Client: The target is MlpB, from Weeksellaceae: MDTVWTLVCCRTGHTTQIGELVPSDEVCMVNDAYIDKKQFEVKFDGKTYYGCCEMCKERIPKDATVRMAIDPYSHKQVDKANAVIAVTGNNGEVSYFENKENYAKYVKKQ

The starting antibody Fv, numbered sequentially along each chain, is: VH: QVQLVQSGAEVRKPGASVKVSCKASGDSFRYFGYSWVRQAPGQGLEWMGGINLYFGTINYAQAFQGRVTITANESTSTAYMELSSLRSEDTAIYYCARGKLTKWLIEYWGAGTLVTVSS VL: DIQMTQSPSTLSASIGDRVTITCRASEGIYFDLAWYQQKPGKAPKLLIYKAILLFSGAPSRFSGSGSGTDFTLTISSLQPDDFATYYCQQYNRDTATFGGGTKLEIK

This is the structural model for those sequences.
């Protein structure tokens, strides 16, 4: 049975424009993707993160790799909890910016 | 913590097809991407293709286009890879792998399924 | 599909050595490069992603550098557990591609 074909045929894509800022509570920080629903909130070390599922919620406190990102403008590490988040690729792919200035400079160069 | 349980070893004759399964643990199957990677004896890793159900994406490496079919069943949390027109060169370990939804980065690997193609 | 060229194919080193392994992409892939470690008879495991970010559980003696087309994996002080085969992988495109691998052997 090929359920993928049925789902693909009937799926209407929600298109977010490249460069659009998105709220952190609609981003799965494990997948680095803008998801079309509110994500599960995870408090850790005085900060707030978001994940799409129970396994994501459990992973966030245990795994710094899903809490940290690279700012694509400055090439410096940024904590996702403190980031300005924008859609920068297809399928809701997001990037994390240290601040709005880096975001604006990045979007302008693209 | 993530478990990818693959089906058992297979033996096939040239010209036949084989279908390998990969069952993922947990309740979040649609929120990840699944890849198939093979490794012939003594050789390197070769990405065959991947699928994600959330965006409905299926992509195949050029070398396997036309011979590989990747599918998934969300209700059973299972991904499948079928390779047709088997040759002796297709003898390899076939790995199921899971990664991010938006790209083919692989974070977790199954233990592999040995497929042997011999006369 | 993008070609990934690793060098060297085999590397001999002693415990405590600083080891570097290189990977070159045929086209620019920005930071979308991963490094995997594989021991005989085992599935690979992820060490580095986004060219420079250490994956959970990977030892801090591993580091990655580079962007665009030229990438390097460095082991700052080689340990017995590090003798394995290392693969780079690009994930910037619709398809992924592995490098040919670098076998790291004890000298």
């Amino acid at each position: 049975m090929d359920t993928v074909w049925t789902l693909v045929c009937c799926r209407t894509g929600h298109t977010t424009q490249i460069g659009e800022l998105v709220p952190s509570d609609e981003v799965c920080m494990v997948n680095d993707a803008y998801i079309d629903k509110k994500q599960f909130e995870v408090k850790f070390d005085g900060k707030t993160y978001y994940g799409c599922c129970e396994m994501c919620k459990e992973r966030i406190p245990k795994d710094a790799t899903v809490r940290m990102a690279i700012d694509p403008y400055s090439h410096k590490q940024v904590d996702k909890a403190n980031a300005v988040i924008a859609v920068t690729g297809n399928n809701g792919e997001v990037s994390y910016f240290e601040n709005k200035e880096n975001y604006a400079k990045y979007v302008k160069k693209q | 913590q993530v478990q990818l349980v693959q089906s058992g070893a297979e033996v096939r004759k040239p010209g036949a097809s084989v279908k390998v399964s990969c069952k993922a643990s947990g309740d979040s199957f649609r929120y990840f991407g699944y890849s198939w990677v093979r490794q012939a004896p003594g050789q390197g890793l070769e990405w065959m293709g991947g699928i994600n159900l959330y965006f409905g994406t299926i992509n195949y490496a050029q070398a396997f286009q036309g011979r590989v079919t990747i599918t998934a069943n969300e209700s059973t949390s299972t991904a499948y890879m079928e390779l047709s027109s088997l040759r002796s060169e297709d003898t390899a370990i076939y790995y199921c792998a899971r990664g991010k939804l938006t790209k083919w980065l692989i974070e977790y690997w199954g233990a592999g399924t040995l497929v042997t193609v011999s006369s | 599909d993008i070609q990934m060229t690793q060098s060297p194919s085999t590397l001999s080193a002693s415990i405590g050595d600083r080891v570097t392994i290189t990977c070159r992409a045929s086209e620019g892939i920005y930071f979308d490069l991963a490094w995997y470690q594989q021991k005989p008879g085992k599935a690979p495991k992820l060490l580095i992603y986004k060219a420079i970010l250490l994956f959970s559980g990977a030892p801090s003696r591993f580091s990655g550098s580079g962007s665009g087309t030229d990438f390097t994996l460095t082991i700052s002080s080689l340990q017995p557990d590090d003798f394995a085969t290392y693969y780079c992988q690009q994930y910037n495109r619709d398809t992924a591609t592995f490098g040919g691998g670098t076998k790291l052997e004890i000298k």

Consultant: All structures and binding effects here are computational predictions, with no experimental measurements behind them.

Client: The first round is VH F55L, in CDR-H2. What happens?

Consultant: It is predicted to weaken binding. The phenylalanine rests against target N91, whereas with leucine the complex cannot be modelled reliably. The smaller side chain may fail to replace the ring's broad face. The starting sequence remains the working design.

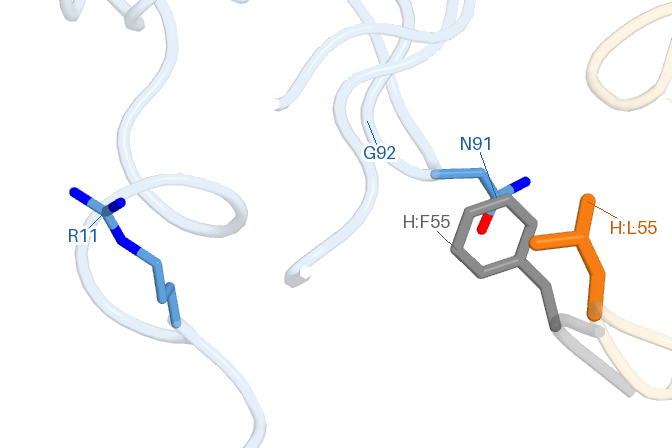
VH F55L near target R11, N91 and G92, with the old side chain gray, the new one orange and target residues blue. Throughout, dashed lines are the polar contacts of just the one model drawn; the text follows the consensus of the predictions, so the two can differ.

Client: What about VH I51V, in the same loop?

Consultant: Predicted binding is essentially unchanged. Neither residue makes a consistent target contact, so removing a methyl group probably matters little to the interface. The working design keeps isoleucine.

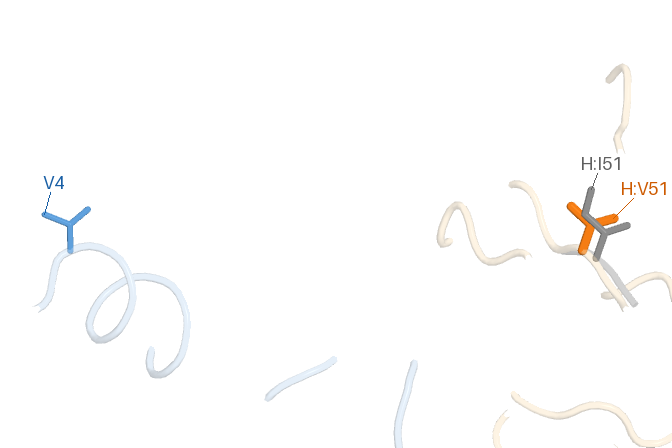
VH I51V, shown with target V4.

Client: And VL S56R, in CDR-L2?

Consultant: The modelled interaction stays about as strong. Serine only grazes target D63 and T65, while arginine lies against D63 and forms a salt bridge with it. The cost of desolvating the charges and restraining a flexible side chain may cancel the gain. Serine stays.

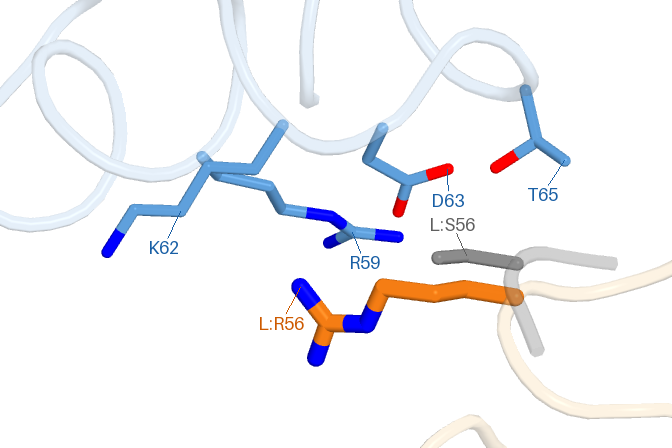
VL S56R beside target R59, K62, D63 and T65.

Client: How does VH Y31N, in CDR-H1, fare?

Consultant: That variant is a poorer predicted binder. The tyrosine sits against target C52 and hydrogen-bonds through its backbone to target N31. With asparagine, the binder's placement becomes uncertain. Either residue could supply that backbone bond, which suggests that the tyrosine side chain is what matters. The edit is dropped.

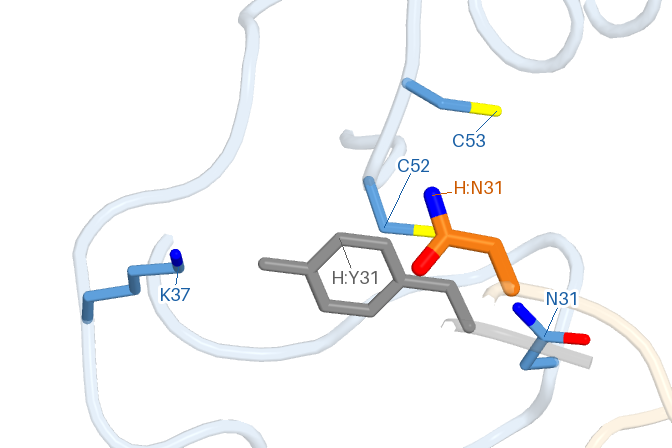
VH Y31N with target N31, K37, C52 and C53.

Client: What does VH Y54S do in CDR-H2?

Consultant: It makes little difference to predicted binding. Tyrosine contacts target R11 and I35, with a hydrogen bond from its backbone to R11, while serine merely brushes R11. The contacts do not explain why that loss is tolerated. Tyrosine is retained.

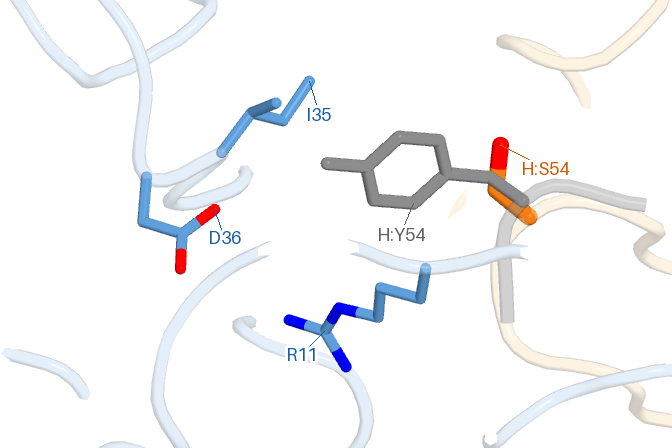
VH Y54S near target R11, I35 and D36.

Client: And VH L101I, in CDR-H3?

Consultant: This is predicted to improve binding. Like leucine, isoleucine touches target N31 and bonds to it through the backbone, but it also reaches target A33. Neighbouring VH K100 now leans on target N31 too. Branching closer to the backbone probably fits this stretch of target loop more snugly. The edit enters the working design.

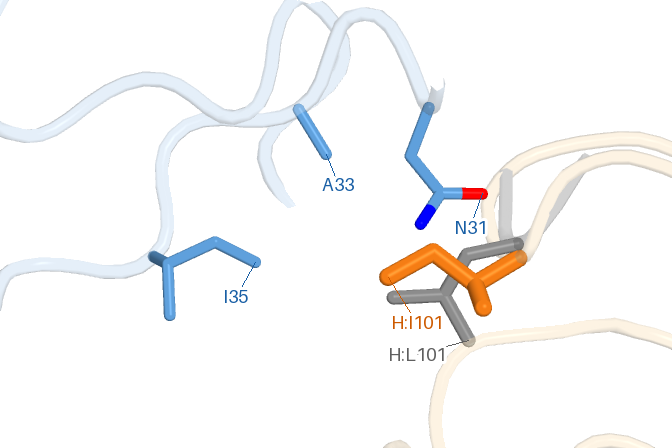
VH L101I alongside target N31, A33 and I35.

Client: What comes of VL L53F, in CDR-L2?

Consultant: The modelled interaction gets stronger. Leucine meets target A69, I70 and Q77; phenylalanine keeps these and adds T65 and M68. The larger ring seems to cover this partly hydrophobic patch more fully. Further away, VH V2 meets target M55, VH T57 hydrogen-bonds to target N91, and VH T102 bonds to the backbone of target N31, so the whole Fv may settle slightly differently. The edit is carried forward.

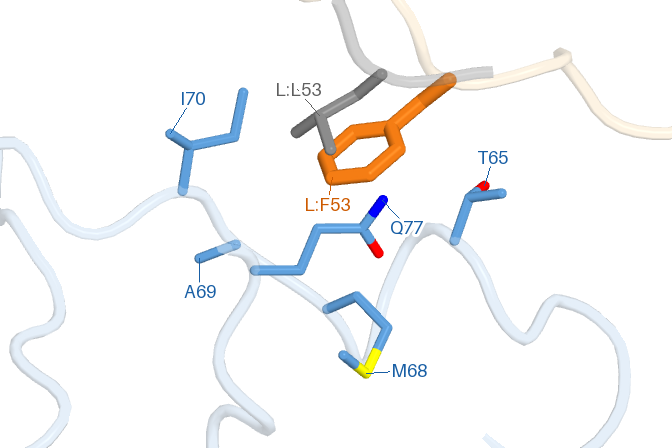
VL L53F with target T65, M68, A69, I70 and Q77.

Client: Back in CDR-H3, what about VH T102G?

Consultant: It is predicted to impair binding severely. Threonine has that bond to the target N31 backbone and nestles against target A33 and E93. With glycine, no dependable binding arrangement emerges. Removing the side chain probably both strips away contacts and loosens the loop, and the working design keeps threonine.

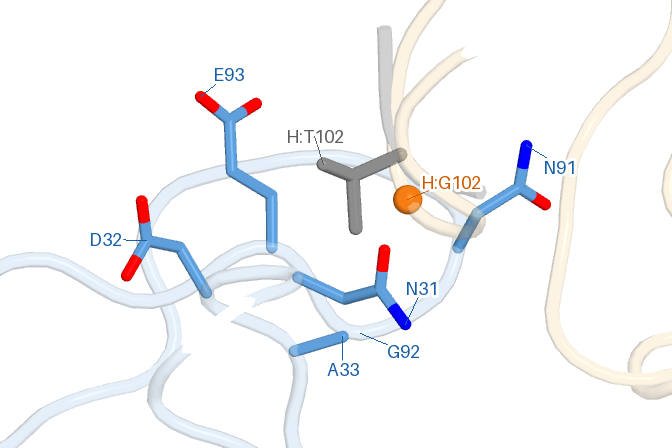
VH T102G among target N31, D32, A33, N91, G92 and E93.

Client: The next round is VH F55Y, in CDR-H2. How does it go?

Consultant: The result is a far poorer predicted binder. Tyrosine keeps the contact with target N91, adds H14, and hydrogen-bonds to the backbones of target Y34 and N91. However, VH Y54 loses a bond to the target I35 backbone, VL Y30 leaves target P72, and VL F53 leaves target T65. Accommodating the hydroxyl may shift the Fv at the expense of distant contacts. Taken with the leucine result, this suggests a need for an unsubstituted ring. Phenylalanine stays.

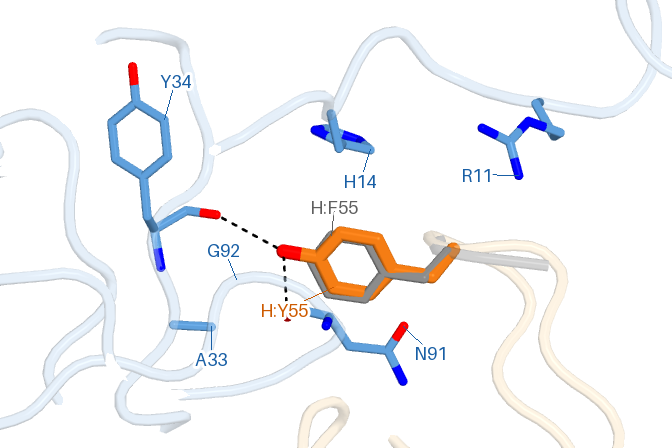
VH F55Y near target R11, H14, A33, Y34, N91 and G92.

Client: And VL Y30F, in CDR-L1?

Consultant: That is predicted to boost binding. Tyrosine rests on target P72, while phenylalanine contacts both P72 and H75. Without a hydroxyl to keep solvated, the ring can plausibly tuck closer to both. The working design takes this edit.

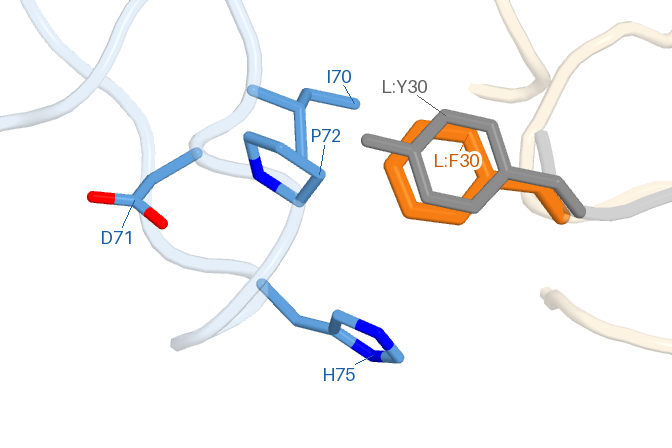
VL Y30F beside target I70, D71, P72 and H75.

Client: What happens with VH I101T, in CDR-H3?

Consultant: The modelled interaction gets much weaker. Threonine preserves the backbone bond and contact with target N31 but loses A33. Hydrogen bonds from VL L54 to target T65 and from VL S56 to target D63 also disappear, although VL Y49 gains contact with T65. Threonine branches like isoleucine but is smaller and polar, so the position appears to favor that shape combined with hydrophobic bulk. Isoleucine remains.

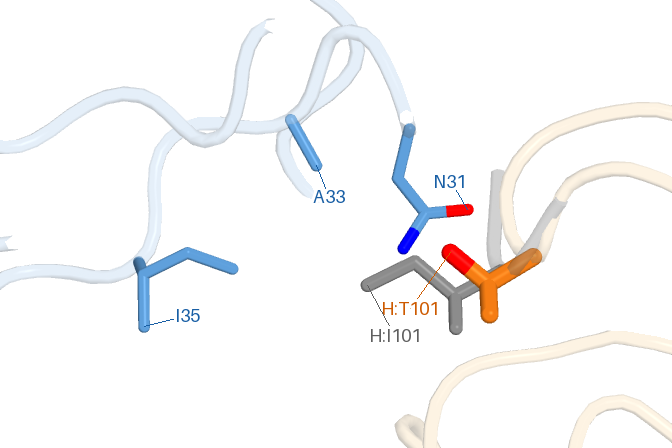
VH I101T with target N31, A33 and I35.

Client: How about VL S56Y, in CDR-L2?

Consultant: Predicted binding holds level. Serine's hydrogen bond to target D63, present in the working design, gives way to a ring lying against target K62 and D63. Since arginine also makes little difference, this position looks permissive. The edit is not kept.

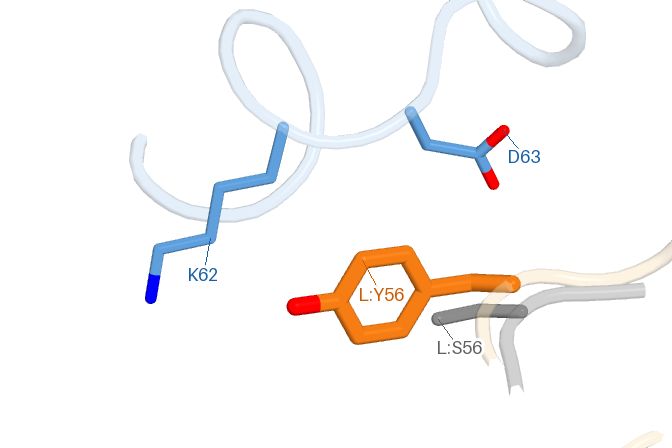
VL S56Y next to target K62 and D63.

Client: And its neighbour, VL F55W?

Consultant: It is predicted to diminish binding. Phenylalanine only skims target R59, whereas tryptophan presses against it. That added contact does not explain the outcome, though the bulkier ring may be awkward to accommodate. Phenylalanine is retained.

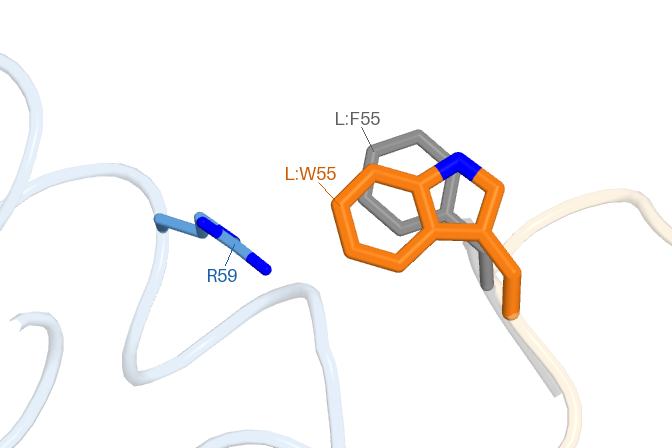
VL F55W, shown with target R59.

Client: What does VL I52N do in that loop?

Consultant: It is predicted to weaken binding sharply. Isoleucine fits against target I70 and Q77, but asparagine scarcely reaches I70. VL F30 also loses target P72 and H75, and VH V2 loses target M55, while VL Y49 gains contact with target T65. A polar amide probably makes a poor partner for target I70, unsettling other contacts. Isoleucine stays.

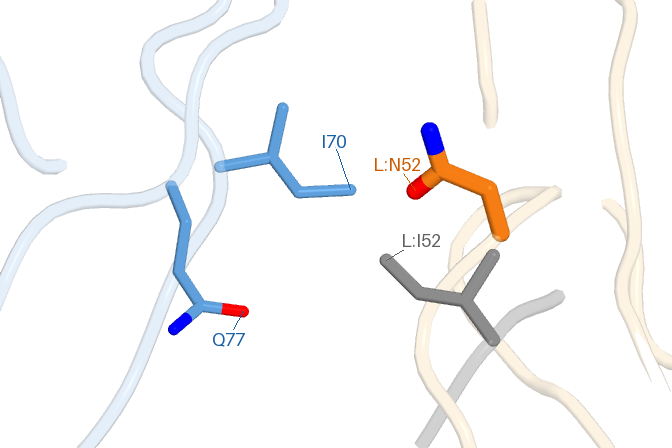
VL I52N near target I70 and Q77.

Client: And VL L54I, also in CDR-L2?

Consultant: There is no appreciable change in predicted binding. Both residues hydrogen-bond to target T65 through their own backbone, which probably makes side-chain shape secondary. VL S56 loses its bond to target D63 at no evident cost. Leucine is kept.

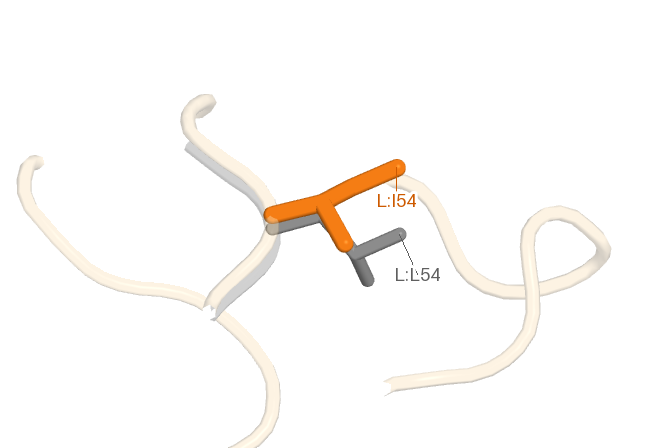
VL L54I, with no target residue close enough to be drawn.

Client: Which design comes out best overall?

Consultant: The one combining VH L101I, VL L53F and VL Y30F. It is a far better predicted binder than the start, with a confidently modelled interface. Its sequence is: VH: QVQLVQSGAEVRKPGASVKVSCKASGDSFRYFGYSWVRQAPGQGLEWMGGINLYFGTINYAQAFQGRVTITANESTSTAYMELSSLRSEDTAIYYCARGKITKWLIEYWGAGTLVTVSS VL: DIQMTQSPSTLSASIGDRVTITCRASEGIFFDLAWYQQKPGKAPKLLIYKAIFLFSGAPSRFSGSGSGTDFTLTISSLQPDDFATYYCQQYNRDTATFGGGTKLEIK

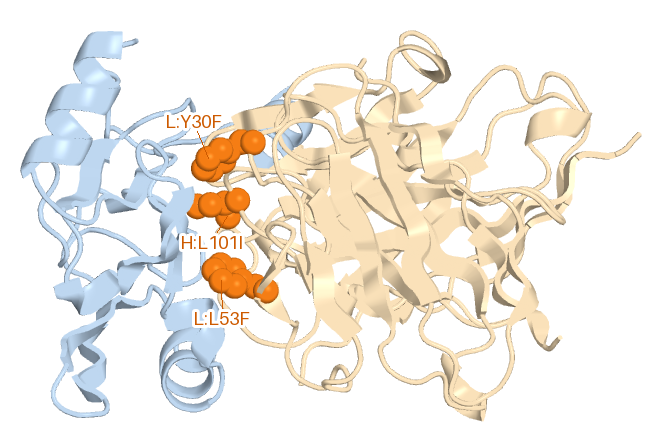
The final complex, with the target pale blue, the binder pale orange and side chains that differ from the start as orange spheres.

Client: So what does this target want from a binder?

Consultant: The predictions favor well-fitted nonpolar side chains in two regions. Against the target loops around N31, A33 and N91, they favor isoleucine at VH 101 and phenylalanine at VH 55, supported by the hydrogen-bonding VH Y31 and T102. On the target surface from M68 to Q77, they favor phenylalanine at VL 30 and 53, and isoleucine at VL 52. Modelled salt bridges also join VH K100, K103 and E107 to target D32, E93 and R59 respectively, though no round tests them.

The predictions argue against shrinking VH 31, 55 or 102, placing small polar residues at VH 101 or VL 52, adding a hydroxyl at VH 55, or enlarging VL 55. VH 51 and 54 and VL 54 and 56 tolerate the edits tried, without gain. Extra contacts alone do not ensure stronger predicted binding, especially when others are lost elsewhere.